The target is a response regulator from Methanoregula sp., possibly one domain of the full protein: MTEKTVLIVEDEGLIALHLTETLENRRFRIIGTVHSGEMALQTLEKSQKPDLIIMDIGLTGSLDGIETARKIRQQYTIPIIFLTAYSDKNRMEKAKELSAVEYLIKPVTEEDLLTAIRNALDMPKP

The starting binder is a nanobody (VHH), numbered sequentially along its chain rather than by an antibody scheme: DVQLQASGGGSVQAGGSLRLSCVASQNISINDIMGWYRQVPGSQRERVALIAGDVTLYAGSVEGRFTISRDNAKNSIYLQMNNLKPEDSAVYYCRAFIGGSYWGQGTQVTVSS

A model of the two together, with the target as the first chain:
């Protein structure tokens, strides 16, 4: 079985380190970590496509997580797991229009992360 | 595009110390994840220490003995390894996430009993 690959899109260092540790302990391969939606799009253009994207729904910068996901969906069907807080309700409503997405409410536990990944990777592709 | 050069390995007796250095060819942001991994022949590469901004994480087997640090002015990270044990012997690799993931060539650490 080939290791599943993950791109992490997160601008908070503690969360990004925790995700990296948790996923590598479970034999996932992290192909990159980026701090912005713009860098996520550049990475997808330049390198191999990951099996999964984990992305903060509330990214700061010119592209938030929702706009980033919309742009990704213009070219790719890669499953996305959004990291969200309870206060992100408006963003979660906007995200309902996107296919092949899952949600994790912060703080992220290992068990919830692995469950979300399993669900995201088992989703039917359009 | 990003090149990482690791150095500072060598041979040391158990209980000794070594300091590894890793220099990046491009400027690194304070929040870019960097770290050290190690590999014994026949095994998978294992994570030793990570740093992003002020946050550090260590493998349990090295916590209290190893310290990762960063000098952004020199585009460098370091691993201070104290109280070395024979089981710390491995090739040590630095890694940086600057967009994608990049690896250095590695530096050998050998700890004699």
């Amino acid at each position: 079985m080939t290791e599943k690959t993950v791109l992490i899109v997160e601008d908070e260092g503690l969360i990004a380190l925790h995700l990296t540790e948790t996923l590598e302990n479970r034999r996932f391969r992290i192909i990159g970590t980026v701090h912005s939606g713009e860098m996520a799009l550049q990475t997808l253009e330049k390198s191999q496509k990951p099996d999964l994207i984990i992305m903060d729904i509330g990214l700061t910068g010119s592209l938030d997580g929702i706009e980033t996901a919309r742009k990704i969906r213009q070219q790719y069907t890669i499953p996305i797991i959004f990291l969200t807080a309870y206060s992100d309700k408006n963003r979660m409503e906007k995200a309902k229009e996107l296919s092949a997405v899952e949600y994790l409410i912060k703080p992220v536990t290992e068990e919830d992360l692995l469950t979300a990944i399993r669900n995201a990777l088992d989703m039917p592709k359009p | 595009d990003v090149q990482l050069q690791a150095s500072g390995g060598g041979s040391v007796q158990a209980g000794g110390s070594l300091r590894l250095s890793c220099v990046a060819s491009q400027n690194i942001s304070i929040n870019d994840i960097m770290g050290w991994y190690r590999q014994v022949p026949g095994s998978q590469r294992e994570r030793v220490a990570l740093i992003a901004g002020d946050v550090t994480l260590y493998a349990g087997s090295v916590e209290g003995r190893f310290t990762i640090s960063r000098d952004n002015a020199k585009n460098s990270i370091y691993l201070q390894m104290n109280n070395l044990k024979p089981e710390d012997s491995a090739v040590y690799y630095c890694r940086a996430f600057i967009g994608g993931s990049y690896w250095g060539q590695g530096t050998q650490v050998t700890v004699s009993s």

The site has a helical part and a loop beside it. The target's helix offers Leu14, Ala16, Leu17 and Thr20 to the nanobody's CDR1 and CDR2, while its Glu21, Glu24 and Asn25 meet framework residues Tyr37 and Arg47. CDR3 runs along the target's loop from Ile30 to Thr33, pairing backbone with backbone, and CDR1 reaches the target's His35. Every structure and binding effect here comes from evaluating modelled interfaces, not from measurement.

The first variant, Leu50Val + Val55Phe + Ser101Leu, is predicted to bind far worse than the start. Leu50 and Val55 in CDR2 both lie against the target's Leu17, and Ser101 in CDR3 makes a backbone hydrogen bond to the target's Ile31. The variant has no reliable pose, so its contacts cannot be read and no single replacement can be blamed.

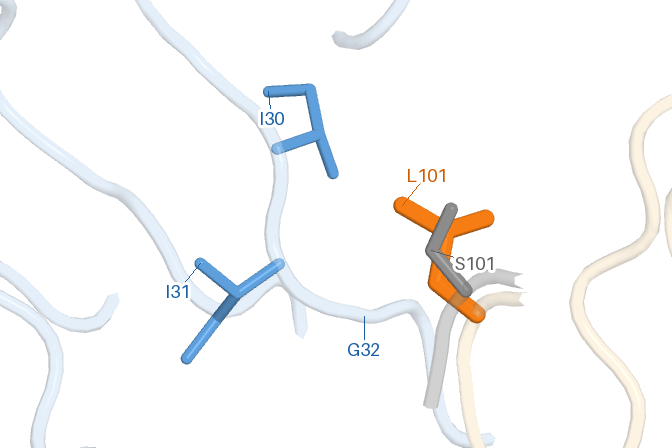
Ser101Leu laid onto the earlier design's pose near target Ile30, Ile31 and Gly32, with the old side chain gray, the new one orange and target residues blue. Throughout, dashed lines are the polar contacts of just the one model drawn; the text goes by what most predictions agree on, which may be fewer bonds.

For Ala52Thr + Leu57Phe + Phe97Tyr, the predicted effect is strongly negative. Ala52 and Leu57 in CDR2 share the target's Leu17, and Phe97 in CDR3 covers the target's Ile30, Gly32 and Thr33. All three grow, which may crowd the interface, but the placement is too uncertain to tell.

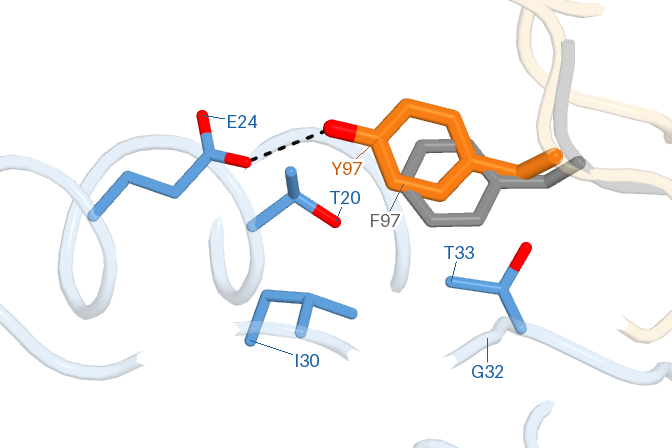
Phe97Tyr with target Thr20, Glu24, Ile30, Gly32 and Thr33.

Ser29Tyr leaves predicted binding essentially unchanged. Neither side chain at this CDR1 position makes steady contact with the target, so the ring has little to contribute. The starting sequence remains the working design.

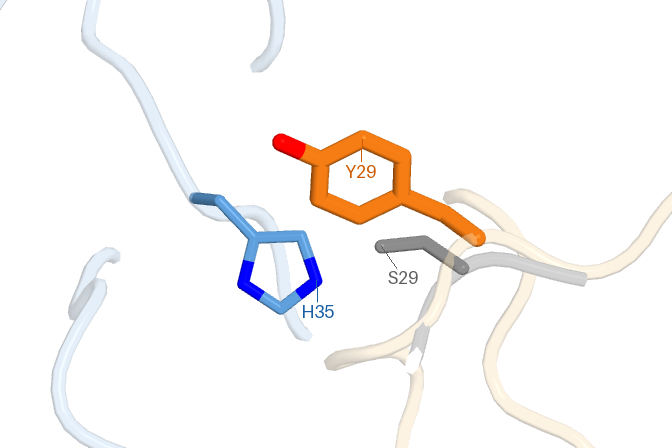
Ser29Tyr beside target His35.

Asn31His + Leu50Tyr + Ser101Tyr is predicted to bind much worse. Rings replace Asn31, which holds the target's His35, Leu50, which sits on the target's Leu17 and Thr20, and Ser101 along the loop. No convincing complex emerges to show which change matters.

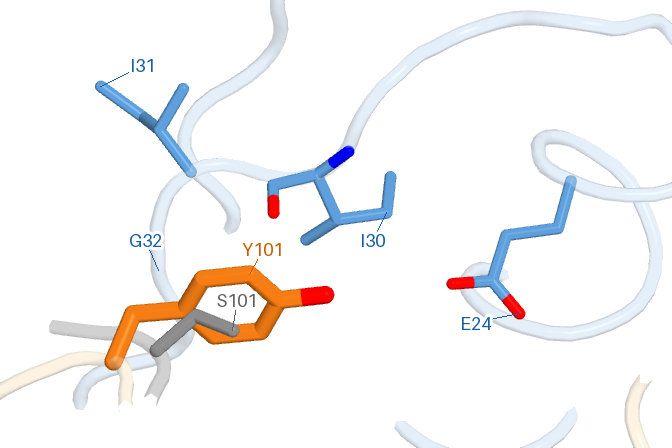
Ser101Tyr laid onto the earlier design's pose near target Glu24, Ile30, Ile31 and Gly32.

With Phe97Trp, the predicted effect is negative. The indole keeps the phenyl ring's contacts, extends to the target's Thr20 and adds a hydrogen bond to the backbone of the target's Ile30. That looks like a gain, and the contacts do not explain the loss.

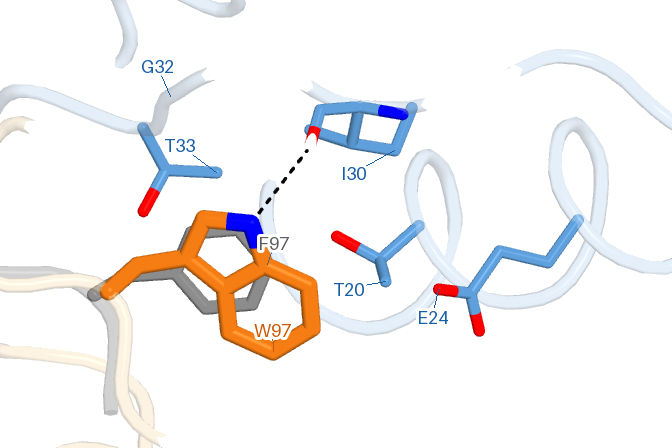
Phe97Trp with target Thr20, Glu24, Ile30, Gly32 and Thr33.

Ile33Thr + Leu50Gly + Gly99Gln has a large negative predicted effect, and the binder finds no dependable position. Ile33 in CDR1 bridges the target's Ala16, Leu17 and Thr33, while Gly99 in CDR3 pairs with that threonine's backbone. Stripping hydrophobic surface from both Ile33 and Leu50 plausibly uncovers the target's Leu17, though the glutamine's part is unknown.

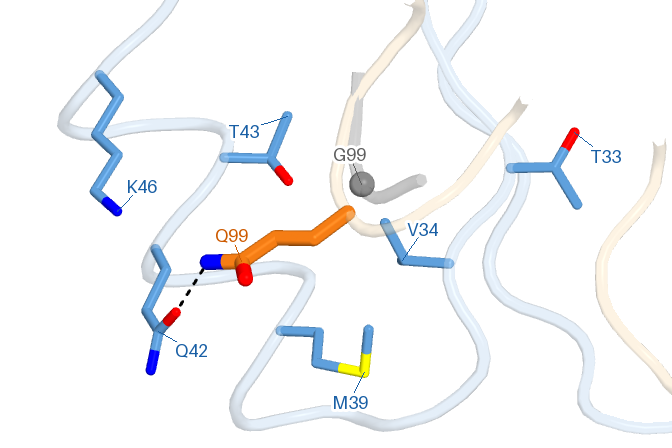
Gly99Gln with target Thr33, Val34, Met39, Gln42, Thr43 and Lys46.

Asp32Thr + Leu57Asn + Arg95Tyr is also predicted to bind far worse. It replaces the CDR1 aspartate bonded to the target's His35, makes a hydrophobic contact with the helix polar, and removes the CDR3 arginine that forms a salt bridge with the target's Glu24. Any of these could be costly, and without a trustworthy pose they cannot be separated.

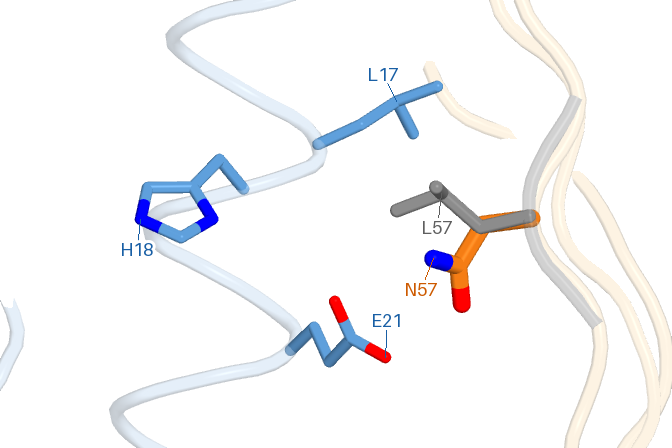
Leu57Asn laid onto the earlier design's pose near target Leu17, His18 and Glu21.

Val55Ala is predicted to bind better and becomes the working design. Valine touches the target's Leu14 and Leu17, whereas alanine keeps only Leu14. Meanwhile the binder's Leu57 picks up the target's His18, and Ala52 now reaches the target's Gly13 as well. My inference is that the smaller side chain lets CDR2 settle more comfortably against the helix.

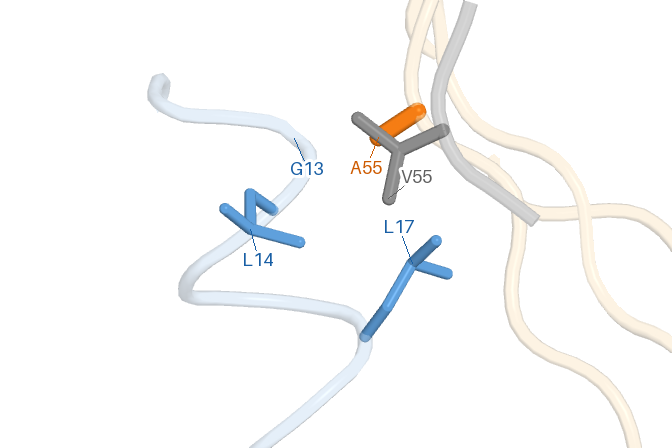
Val55Ala with target Gly13, Leu14 and Leu17.

The predicted effect of Ala52Ile is severely negative, and the pose becomes unreliable. The alanine methyl rests on the target's Gly13 and Leu17. A helical glycine allows a partner to approach closely, so there is probably no room here for a large branched side chain.

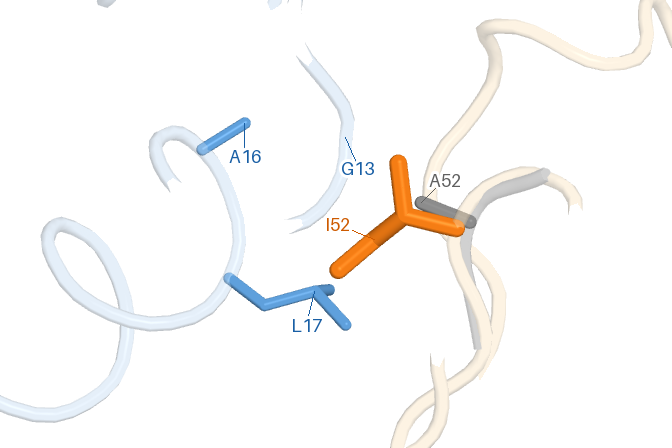
Ala52Ile laid onto the earlier design's pose near target Gly13, Ala16 and Leu17.

Ser29Tyr + Phe97Trp + Ser101Glu is predicted to bind better, and all three replacements enter the working design. Tyr29 only grazes the target's His35, and Trp97 makes the same contacts as when tried alone. Glu101 keeps the backbone bond to the target's Ile31, lies against that residue and adds a salt bridge to the target's Arg29. Elsewhere, the binder's Asn31 gains a bond to the target's Asp11 backbone, while Arg95 loses its bond to the target's Ile30 backbone.

The tyrosine alone was neutral and the tryptophan alone unfavorable, so the new charge pair is a tempting explanation. But those variants preceded Val55Ala, and Glu101 is not isolated, so the gain belongs to the combination.

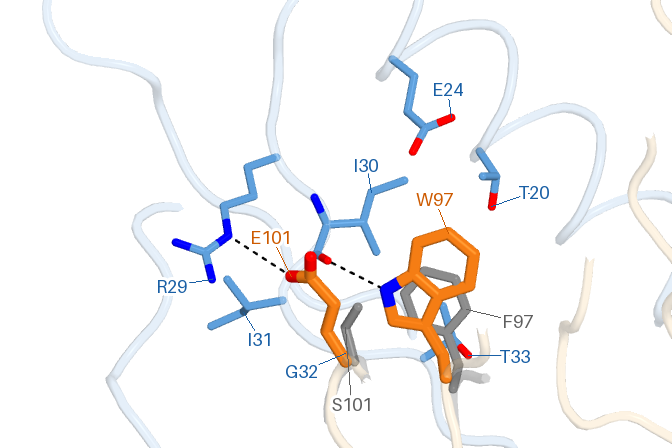
Phe97Trp and Ser101Glu with target Thr20, Glu24, Arg29, Ile30, Ile31, Gly32 and Thr33.

For Thr56Tyr + Leu57Val + Gly99Ser, the predicted effect is negative. Position 56 in CDR2 hardly meets the target's Leu17 with either side chain. Val57 retains the target's Glu21 but no longer reaches Leu17, and Ser99 trades the backbone bond to the target's Thr33 for glancing contacts. Either loss could account for the result.

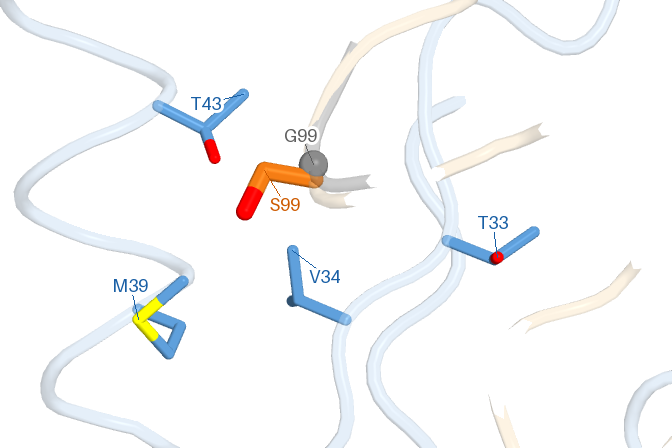
Gly99Ser with target Thr33, Val34, Met39 and Thr43.

Ala52Gly is predicted to bind worse. Without the methyl group, firm contact with the target's Gly13 and Leu17 fades to a light touch, and the loop may also become more flexible. Together with the isoleucine result, this suggests a space that is about alanine-sized.

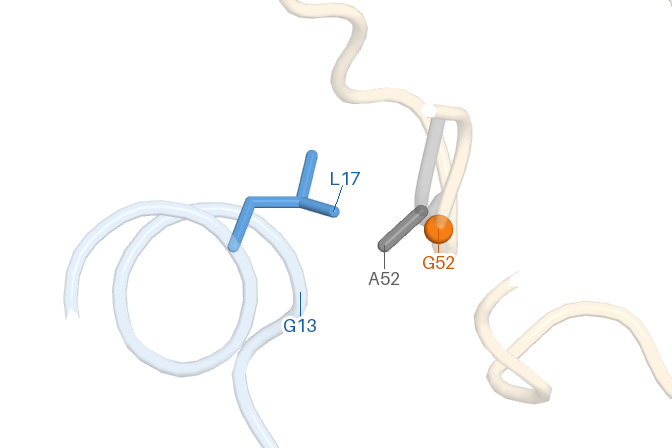
Ala52Gly with target Gly13 and Leu17.

Leu50Ile + Ala55Val + Thr56Phe is predicted to bind much worse, with no well-defined pose. It restores the less favored valine at 55, adds a ring at the peripheral position 56, and moves the branch point of the side chain lying on the target's Leu17 and Thr20. The start held its pose with Val55, so that reversion alone seems an insufficient explanation.

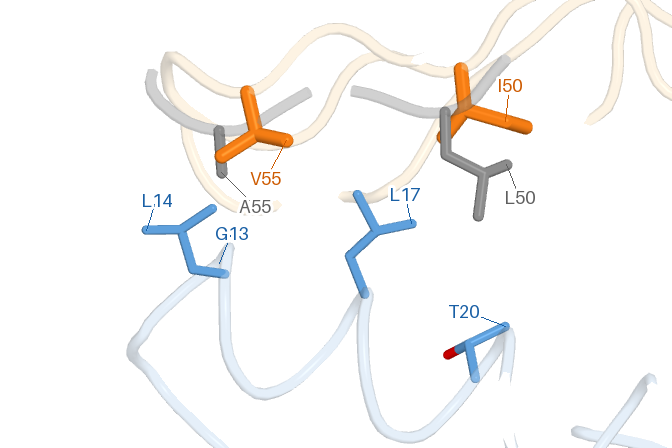
Ala55Val and Leu50Ile with target Gly13, Leu14, Leu17 and Thr20.

Leu50Arg has a strongly negative predicted effect. The arginine still lies on the target's Leu17, hydrogen-bonds to its Thr20 and forms a salt bridge with its Glu24. However, the binder's Tyr37 and Arg47 both lose Glu24, with Arg47 pairing with the target's Glu21 instead and Trp97 now touching Glu24. The new charge appears to compete for a glutamate that was already well served, while giving up leucine's nonpolar fit.

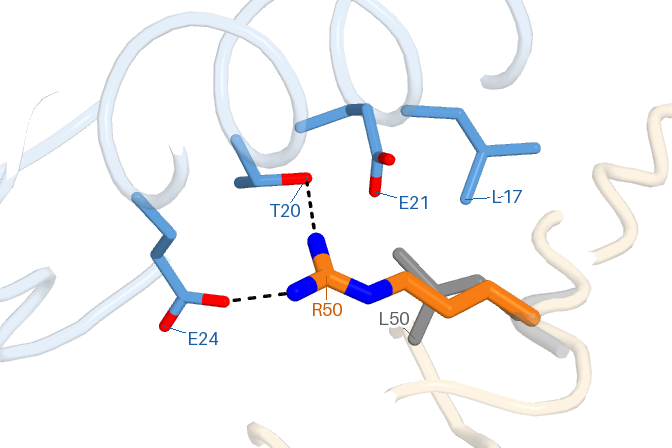
Leu50Arg with target Leu17, Thr20, Glu21 and Glu24.

Ala52Gly + Trp97Leu + Gly99Phe is predicted to bind far worse. Gly52, already unfavorable alone, again only skims the helix. Leu97 stays on the target's loop and bonds to Thr33 through its backbone, but loses the target's Thr20 and the bond to Ile30. Phe99 reaches the target's Met39 and Gln42 while giving up its own bond to Thr33. The new contacts apparently cannot offset those losses.

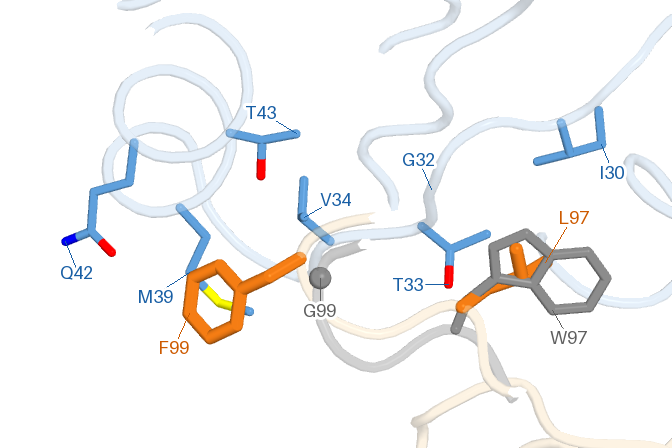
Trp97Leu and Gly99Phe with target Ile30, Gly32, Thr33, Val34, Met39, Gln42 and Thr43.

With Ile33Thr + Ala55Trp + Trp97Asp, the predicted effect is heavily negative. The binder's new Thr33 only brushes the residues that isoleucine covered. Trp55 contacts the target's Gly13 and Leu14, while Ala52 loses Gly13. Asp97 hydrogen-bonds to the target's Thr33 but leaves the target's Thr20 and Ile30. Several neighboring hydrogen bonds also rearrange, and the polar gains seem a poor exchange for the lost hydrophobic packing.

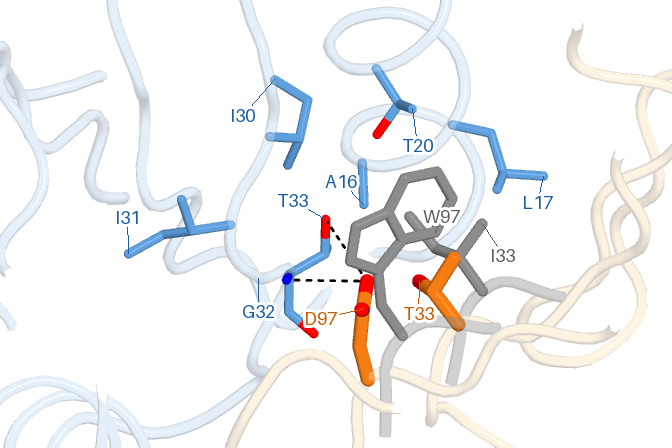
Trp97Asp and Ile33Thr with target Ala16, Leu17, Thr20, Ile30, Ile31, Gly32 and Thr33.

Asp32Ser + Ile98Asp + Gly99Met is predicted to bind better and is carried forward as the working design. The binder's position 32, by now only lightly engaged, stays marginal, although Tyr29 settles onto the target's His35. In CDR3, Ile98 had no steady contact, but Asp98 takes over the backbone pairing with the target's Thr33 from position 99. Met99 lies on the target's Val34, Gln42 and Thr43, and its backbone bonds to the target's Ser47.

Unlike the Ser99 and Phe99 variants, this one keeps a backbone-to-backbone bond with the target's Thr33 while extending onto new surface. That may explain the gain, though the three replacements share the credit.

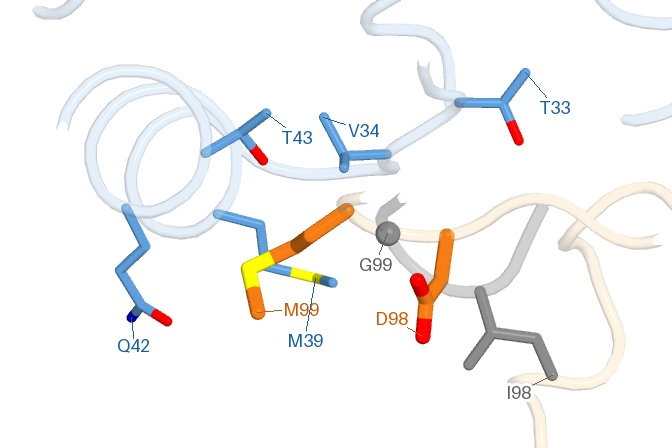
Gly99Met and Ile98Asp with target Thr33, Val34, Met39, Gln42 and Thr43.

Ile33Phe + Thr56Ser + Asp98Ser is predicted to bind worse. Phe33 keeps the target's Ala16 and Thr33 but loses Leu17, and Tyr29 slips off the target's His35. Ser56 remains peripheral, and Ser98 preserves the backbone pairing. The visible losses point toward CDR1, without ruling out a role for the aspartate.

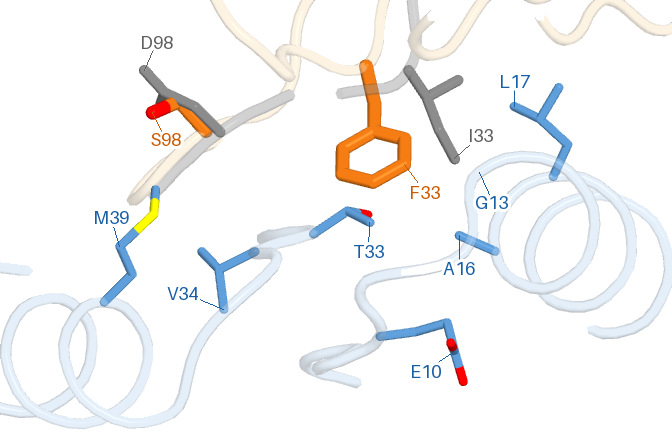
Ile33Phe and Asp98Ser with target Glu10, Gly13, Ala16, Leu17, Thr33, Val34 and Met39.

The best design overall therefore carries Ser29Tyr + Asp32Ser + Val55Ala + Phe97Trp + Ile98Asp + Gly99Met + Ser101Glu. It has a confidently modelled interface and is predicted to bind far better than the start: DVQLQASGGGSVQAGGSLRLSCVASQNIYINSIMGWYRQVPGSQRERVALIAGDATLYAGSVEGRFTISRDNAKNSIYLQMNNLKPEDSAVYYCRAWDMGEYWGQGTQVTVSS

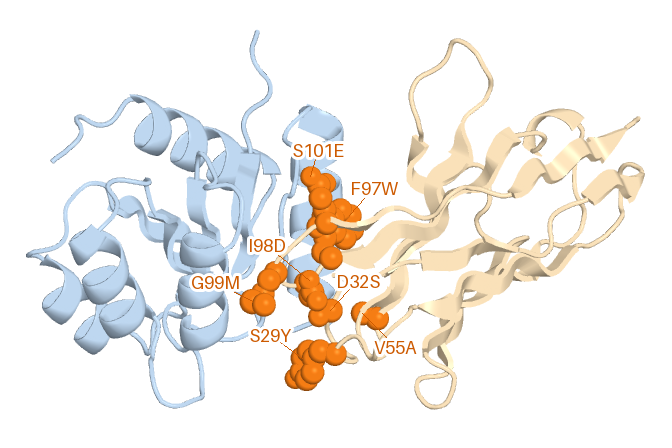
The whole final complex, with the target pale blue, the binder pale orange and side chains that differ from the start as orange spheres.

The predictions favor a close aliphatic fit around the target's Leu17, supplied by the binder's Ile33, Leu50 and Leu57, with small alanines at 52 and 55 where CDR2 approaches the target's Gly13 and Leu14. The evidence is most direct at 50, 52 and 55, which were each changed alone. The target's Glu21, Glu24 and Asn25 suit the existing polar network of Tyr37, Arg47 and Arg95.

Along the target's loop, the predictions favor an aromatic side chain at binder position 97 and preserved backbone pairing with the target's Thr33. An acidic residue at 101 facing the target's Arg29, a flexible methionine at 99 beside Asp98, and Tyr29 on the target's His35 belong to the best design, but are supported only in combination. The modelled results argue against either bulk or glycine at 52, a competing positive charge at 50, and combinations that thin the hydrophobic cover on the target's Leu17, even when they offer new hydrogen bonds.